The target is a lipocalin-like domain-containing protein from Gemmatimonadota.

Target sequence: MNVHRVASHAAAWCGVVALVGCAKADNKADSAAAVSAASTPATTTTAAATMPAPIALADVAGTWKVRAVPTSGSDTAATETTLTATSTTEGWSTKFANGLVVPQKVTVAGDSIVTESAAPYKSVRRKGVTVTTRGVYRKEGDKLVGTVTAHYTVKGPDSVVVLRSEATKQP

Starting minibinder sequence: MAEQLDAIRENIELAAGSPYGDDFYRFVRRMLLRETRDDPEARRAARRLIREFRRLLREARAAQ

Modelled complex:
């Protein structure tokens, strides 16, 4: 009777990630817990003399014009969006040309910022298609550069698209 | 603003079912109330959308 469509799809809650680990994506997935265990790296200082400085979110806070170009596939048109960045990992969002705003989950990984769309959303680029995205950016001069991986809910080889992204801070 | 509201409206059900639906809701609510501050008709439409989003969040939570 109460057949909730895909709303109870709760894939995020289900921890379906465990099933992905079951897919045996290499021994890297095996080390996912080890990455978490590295949360106490404060004791390992001997090799850090040559490491790049961690990215400081205070240096990236602001509004950025992002231009992303697919690296493969038949559609190579650029997508332009506005990224709102803050000095913390909260409050980040991407605004699309049609006005849709999608919050981003942000984490810092060394000299890089990892962004993930907080929810699946209807693609602006591919009408009617649901997408999630994950981006990895580093600072190069006054720009942020990196890649975005878009996961479209479609079948076939075009379900995953990698885009090269460049962000320029707006005044 | 009507285009932006339509784009958001098309996405609130997907957002409400996600692990960050509350964050999505708070962000959209704050943004829409700010952007419609000086336009009563737009603000009324925005508040209607915000209420619907909140309802969908409650429904998604109850289904868990």
């Amino acid at each position: 009777m109460n057949v909730h469509r895909v709303a109870s799809h709760a894939a995020a809650w289900c921890g379906v990630v465990a099933l992905v680990g079951c897919a045996k994506a290499d021994n890297k997935a095996d080390s996912a817990a080890a990455v978490s265990a590295a949360s106490t790296p404060a004791t390992t200082t001997t090799a850090a003399a040559t490491m790049p400085a961690p990215i400081a979110l205070a240096d990236v806070a602001g509004t950025w014009k992002v231009r992303a170009v697919p690296t493969s596939g038949s559609d190579t048109a650029a997508t332009e969006t506005t990224l709102t960045a803050t000095s913390t990992t909260e409050g980040w969002s991407t605004k699309f040309a049609n006005g849709l705003v999608v919050p981003q989950k942000v984490t810092v990984a060394g000299d890089s910022i990892v962004t993930e769309s907080a929810a699946p959303y209807k693609s602006v680029r591919r009408k009617g298609v649901t997408v999630t995205t994950r981006g990895v950016y580093r600072k190069e001069g006054d720009k942020l550069v990196g890649t975005v991986t878009a996961h479209y809910t479609v079948k076939g080889p075009d379900s995953v698209v990698v885009l090269r992204s460049e962000a320029t801070k707006q005044p | 603003m009507a285009e932006q509201l339509d784009a958001i409206r098309e996405n609130i059900e997907l957002a409400a079912g996600s692990p960050y639906g509350d964050d999505f809701y708070r962000f959209v609510r704050r943004m829409l109330l700010r952007e419609t501050r000086d336009d009563p008709e737009a603000r009324r439409a925005a508040r209607r959308l915000i209420r619907e989003f909140r309802r969908l969040l409650r429904e998604a939570r109850a289904a868990q």

All structures and effects on binding described here were inferred by computation, and none was observed in an experiment.

## Variant 1: Q4H

Q4H ranked far lower than the starting design, which served as the template, the best design so far. In the binder's first helix, Q4 lay against target G99 and hydrogen-bonded to its backbone. With histidine, no reliable binding pose was predicted. The shorter, stiffer side chain may be unable to make the same bond.

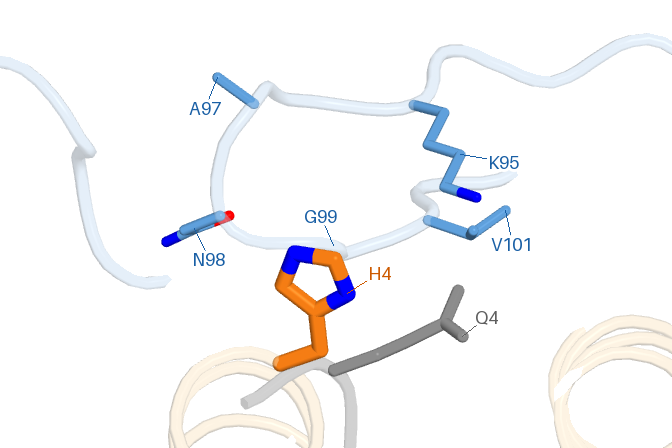
Q4H beside target N98, G99 and V101, with the old side chain in gray, the new one in orange and target residues in blue. Only one of the repeated predictions is pictured each time, with dashes for its possible hydrogen bonds; the text counts only contacts that most of the models share.

## Variant 2: Q4E+F53Y

Q4E+F53Y also ranked far lower, and its placement on the target was uncertain. Glutamate has glutamine's shape but cannot donate a side-chain hydrogen bond, which could matter opposite the backbone of target G99. Binder F53, in the third helix, had no consistent target contact, though its mutation may have contributed.

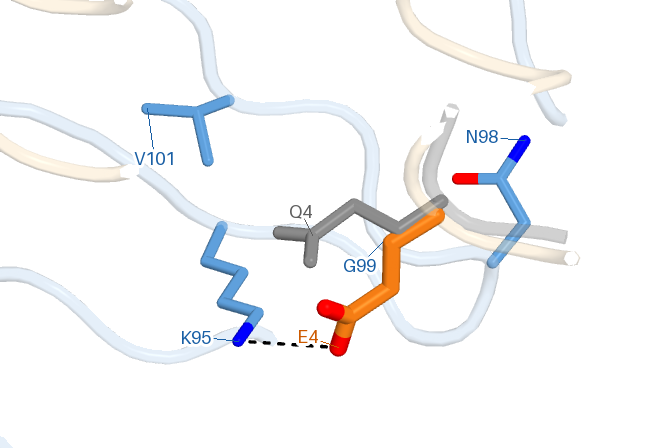
Q4E with target K95, N98, G99 and V101.

## Variant 3: A7E+A63V

The pair A7E+A63V ranked far below the template. Binder A7, in the first helix, had rested on target N98 and L100, while A63, in the third, lay outside the interface. The variant had no dependable pose. A charge against the nonpolar L100 is a plausible cause, but the two mutations were not separated.

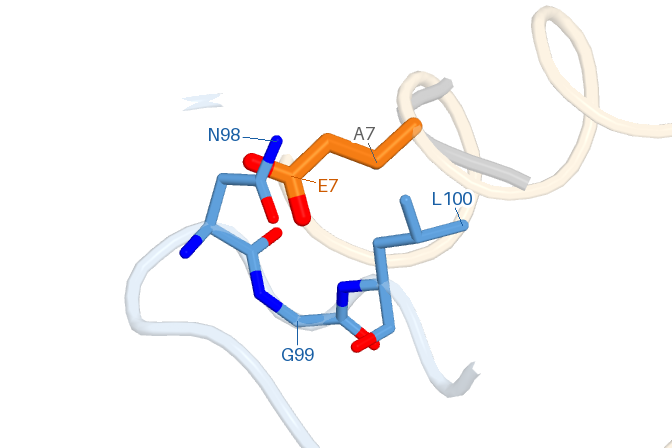
A7E near target N98, G99 and L100, with the variant laid onto the earlier design's pose.

## Variant 4: L14W

With L14W, the design ranked far lower. Binder L14, late in the first helix, had nestled against the target loop residues P120, Y121 and K122. Tryptophan left the binding pose unresolved, perhaps because its broad, rigid rings could not fit where leucine did.

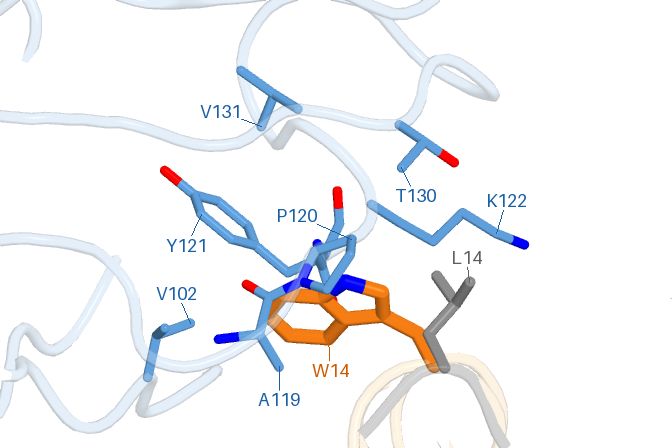
L14W near target P120, Y121, K122 and T130, with the variant superimposed on the earlier design's pose.

## Variant 5: A7L

A7L ranked far lower as well. The binder's contacts from A7 to target N98 and L100 gave way to an uncertain pose. Leucine is nonpolar and favors helices, so the likelier problem was its length in a tight space.

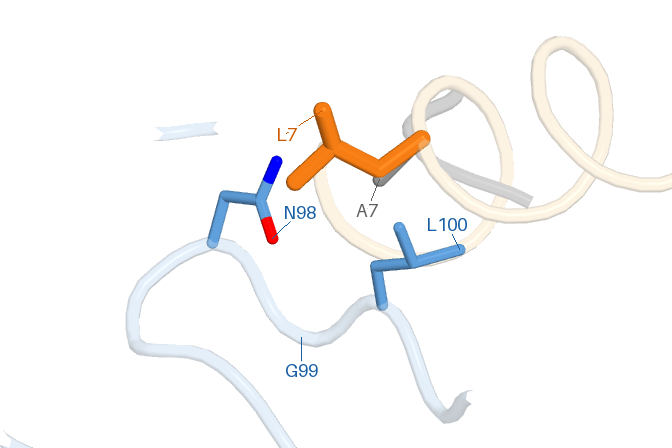
A7L near target N98, G99 and L100, with the variant overlaid on the earlier design's pose.

## Variant 6: F24Y

F24Y ranked far higher and became the template. In the binder's second helix, F24 had contacted target V102, P103 and A119. Tyrosine kept P103 and A119 but exchanged V102 for A118. Elsewhere, binder S18 gained a hydrogen bond to the backbone of target A118, binder F27 reached target G91, and binder A7 lost target N98.

The added hydroxyl made no evident hydrogen bond to the target. The benefit may instead have come from a shift in the ring that seated the binder better against the A118 loop.

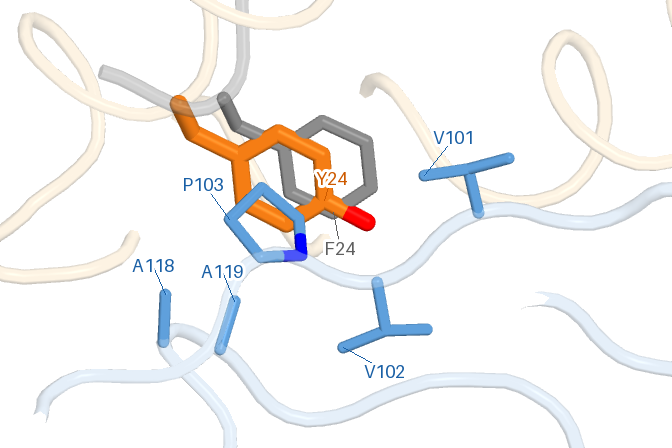
F24Y among target V101, V102, P103, A118 and A119.

## Variant 7: L14F+A15I

L14F+A15I ranked far lower than the new template. Binder L14 had touched target P120, Y121, K122 and T130, whereas phenylalanine retained only P120. Next door, A15 had grazed target A119, and isoleucine merely grazed P120. Binder N11 lost target Y121, and binder S18 lost its hold on A118 and A119.

Together, the larger side chains seem to have pushed the binder off this loop, a loss that a new salt bridge from binder E35 to target K95 did not offset.

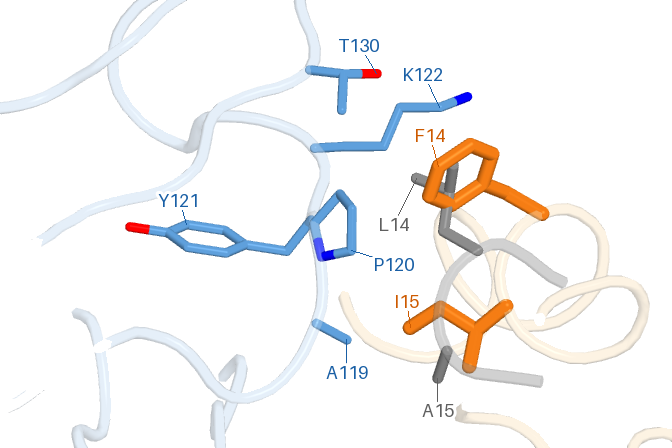
L14F+A15I beside target A119, P120, Y121, K122 and T130.

## Variant 8: I8Y

I8Y ranked far lower. Binder I8, in the first helix, had only brushed target L100. Tyrosine packed against L100 and V101 and hydrogen-bonded to the backbone of G99 and V101. Binder A7 also regained target N98, while binder F27 lost target G91.

These mostly added contacts do not explain the result. Isoleucine may have a role in the binder's own packing that tyrosine could not fill.

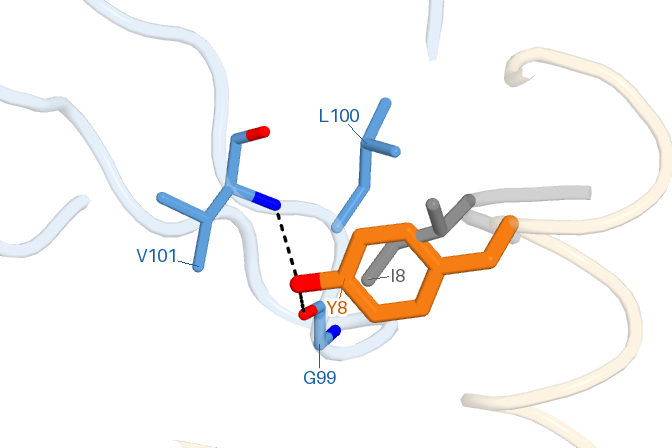
I8Y with target G99, L100 and V101.

## Variant 9: D23E+M31L

D23E+M31L, both in the second helix, ranked higher and was carried forward as the template. Binder D23 had made no lasting target contact, but the longer glutamate formed a salt bridge with target K105, despite also nearing the like-charged target E90. Binder L31 covered target V101 as methionine had.

The salt bridge is an appealing explanation, although the less flexible leucine may also have helped. Neither mutation was tested alone.

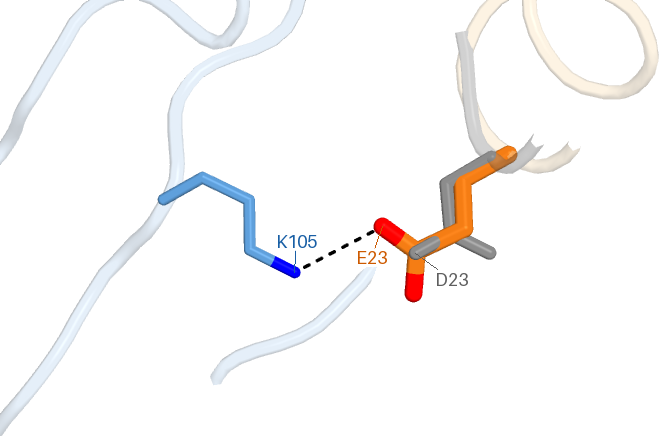
D23E and target K105.

## Variant 10: Y24H+L31T

Combining Y24H+L31T gave a variant that ranked far lower. In the template, binder Y24 lay on target P103 and A119, and histidine kept only P103. Threonine scarcely reached target V101, which binder L31 had covered. Both replacements were smaller and more polar, so either could have thinned the hydrophobic packing. A salt bridge between binder E35 and target K95 appeared again without rescuing the design.

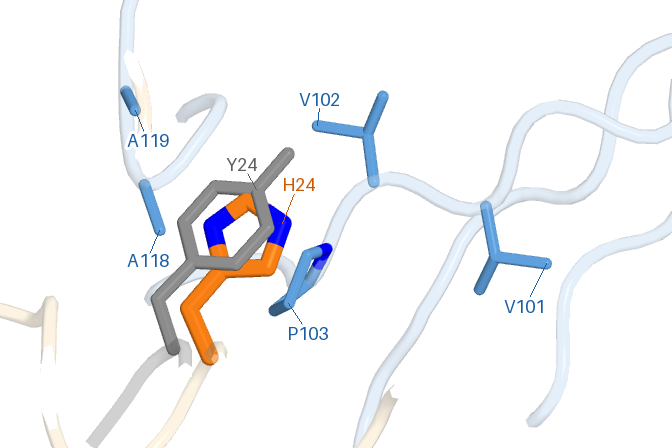
Y24H near target V101, V102, P103, A118 and A119.

## Variant 11: A7E+E23K

A7E+E23K ranked far lower and yielded no trustworthy pose. Glutamate again replaced the binder alanine next to target L100. Lysine at binder position 23 removed the negative charge near target E90, but it also replaced the salt-bridge partner of target K105 with a like charge. Either mutation could have been responsible.

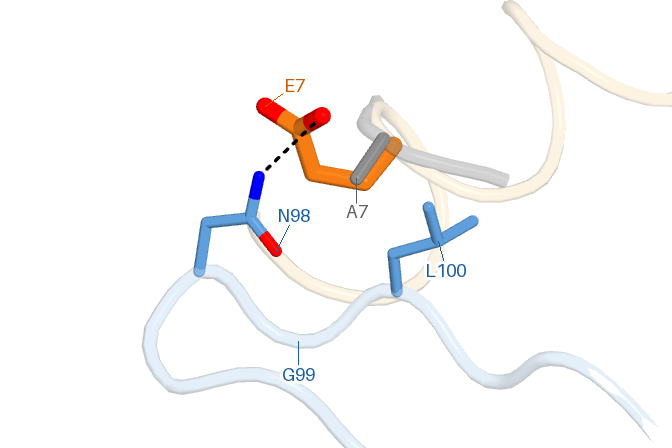
A7E beside target N98, G99 and L100.

## Variant 12: S18Y

On its own, S18Y ranked far below the template. Binder S18, in the loop between the first two helices, had touched target A119 and hydrogen-bonded to the backbone of A118. Tyrosine lay on A119 and P120 without that bond, and the salt bridge from binder E23 to target K105 disappeared too. A short polar side chain seems better suited to this close approach to the backbone.

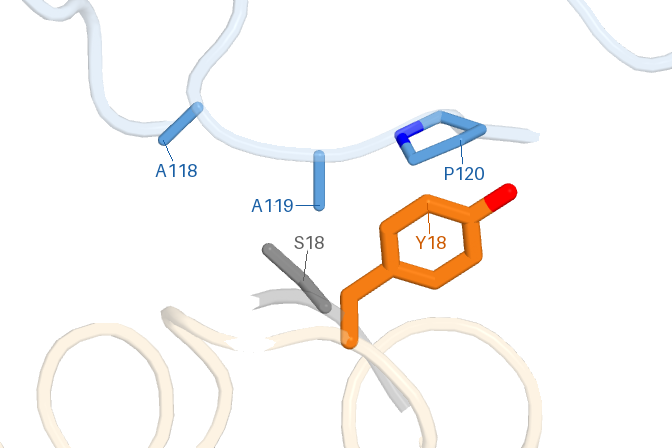
S18Y with target A118, A119 and P120.

## Variant 13: L14F

L14F, this time alone, ranked far lower. Binder L14 had been seated on target P120, Y121 and K122, but no convincing pose emerged with phenylalanine. As with tryptophan, an aromatic ring appeared to fit poorly. This mutation may therefore have been enough to explain L14F+A15I, though the template had since changed.

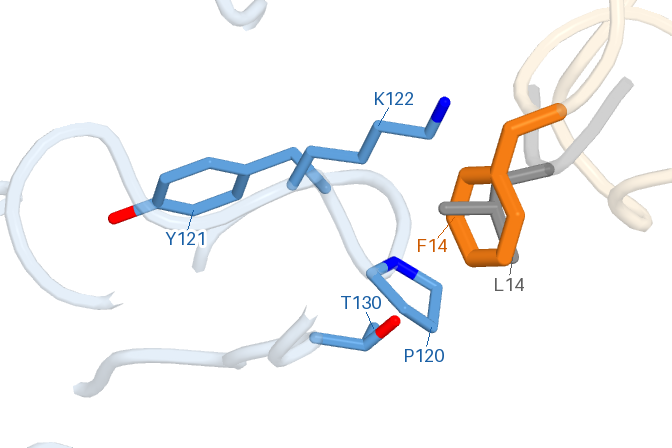
L14F against target P120, Y121, K122 and T130.

## Variant 14: L14K

L14K likewise ranked far lower, with no well-defined pose. Lysine is flexible, but it would bring a positive charge near target K122 and remove the branched nonpolar tip that met P120 and Y121. Taken with the aromatic variants, this suggests that binder position 14 depends on both shape and hydrophobicity.

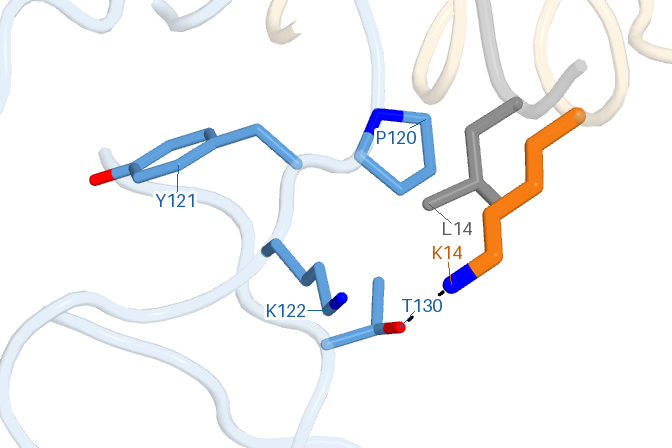
L14K against target P120, Y121, K122 and T130.

## Variant 15: F27E

The F27E variant ranked far lower. From the second helix, binder F27 had spanned S93, V101 and P103 on the target's strands. Glutamate touched G91 and P103, leaving S93 and V101, while binder Y24 regained target A118. A charged side chain was probably a poor substitute for a flat ring over this largely nonpolar surface.

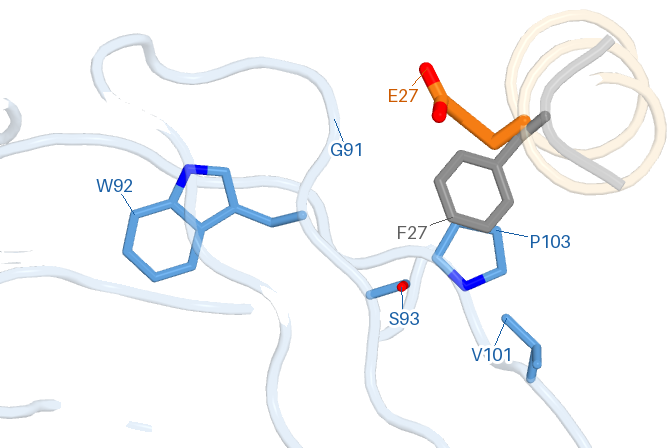
F27E over target G91, W92, S93, V101 and P103.

## Variant 16: Q4F+F27Q

Q4F+F27Q ranked far below the template and could not be placed reliably. Phenylalanine cannot reproduce the side-chain hydrogen bonding of binder Q4 at target G99, and glutamine lacks the ring that binder F27 laid over target S93, V101 and P103. Single mutations at both positions had already ranked far lower, so either may have sufficed here.

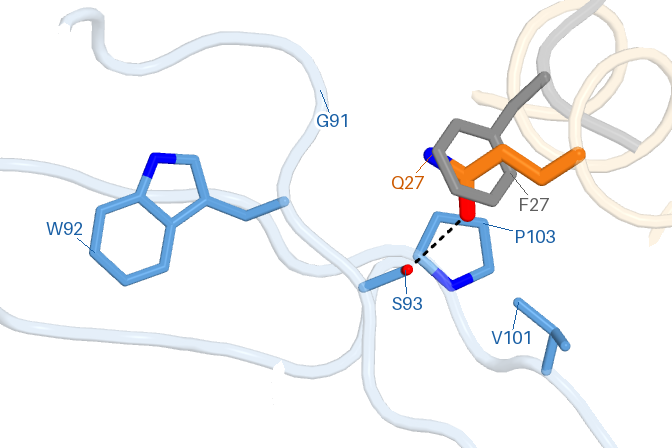
F27Q over target G91, W92, S93, V101 and P103.

## Variant 17: S18P

S18P ranked far lower. Proline lost both the serine's hydrogen bond to target A118 and its contact with A119. Binder Y20 picked up target A119 and P120, while binder N11 lost its packing on target K122 and binder E23 lost its salt bridge to K105. Proline lacks a hydroxyl and restricts the backbone, so it may have reshaped the binder's loop.

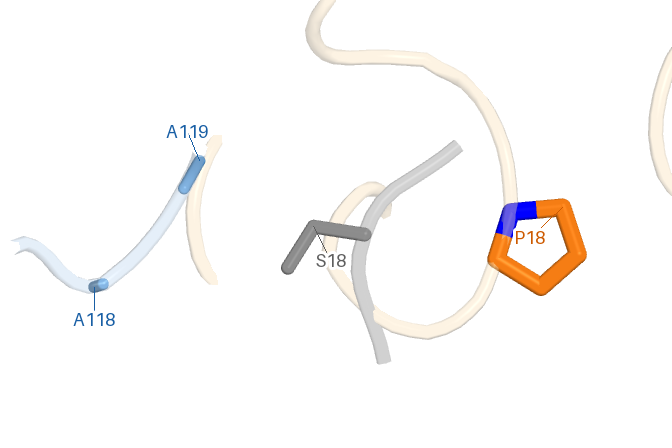
S18P beside target A118 and A119.

## Variant 18: I8V

I8V ranked lower, though by less than I8Y had. Like isoleucine, valine at binder position 8 only skimmed target L100, so the contacts offer no explanation. That both a larger and a smaller residue lost ground is consistent with a packing role inside the binder.

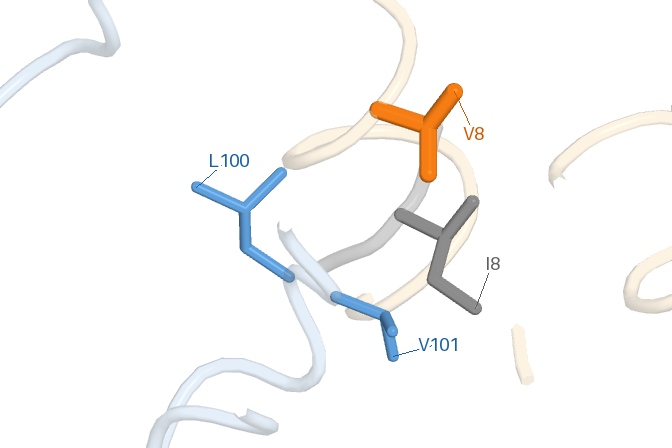
I8V near target L100 and V101.

## Variant 19: A7V

A7V ranked higher and became the template. Binder A7 had been touching only target L100, and valine reached both L100 and N98. Binder E23 added packing against target K105 and binder Y24 regained target A118, while binder E3 lost N98. Valine may have been just large enough to fill a space that did not accommodate the longer leucine.

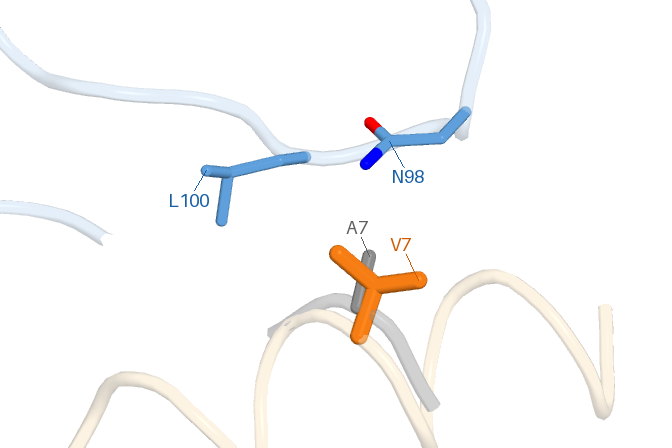
A7V with target N98 and L100.

## The best design

The best design carried A7V+D23E+F24Y+M31L. It ranked far higher than the starting design, and its interface was predicted with confidence.

Final sequence: MAEQLDVIRENIELAAGSPYGDEYYRFVRRLLLRETRDDPEARRAARRLIREFRRLLREARAAQ

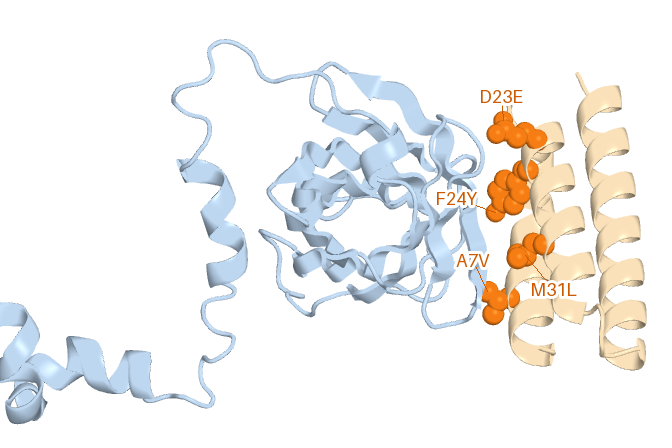
The whole final complex, with the target in pale blue, the binder in pale orange and the side chains that differ from the start as orange spheres.

## What this target wants from a binder

Along the binder's first helix, the predictions favor glutamine at position 4 to bond with the backbone of target G99, a compact nonpolar valine at 7 against N98 and L100, and isoleucine retained at 8. Leucine is preferred at 14, against target P120, Y121 and T130. Binder N11, never mutated, packed on target L100, Y121 and K122 and bonded to the K122 backbone.

In the binder's loop, they favor a small serine at 18 that can bond to the backbone of target A118. The untested binder Y20 lay nearby, on target K105 and A118.

On the second helix, they favor tyrosine at 24 over target P103, A118 and A119, and phenylalanine at 27 over S93, V101 and P103. Glutamate at 23, paired with target K105, and leucine at 31, on V101, were favored as a pair.

The predictions argue against long side chains at binder position 7, aromatic or positively charged ones at 14, tyrosine or proline at 18, and polar replacements for the ring at 27. They also discourage giving up the backbone hydrogen bonds from positions 4 and 18. Extra contacts alone did not ensure a higher rank, and the variants that ranked higher all made modest changes that kept each side chain's chemical character.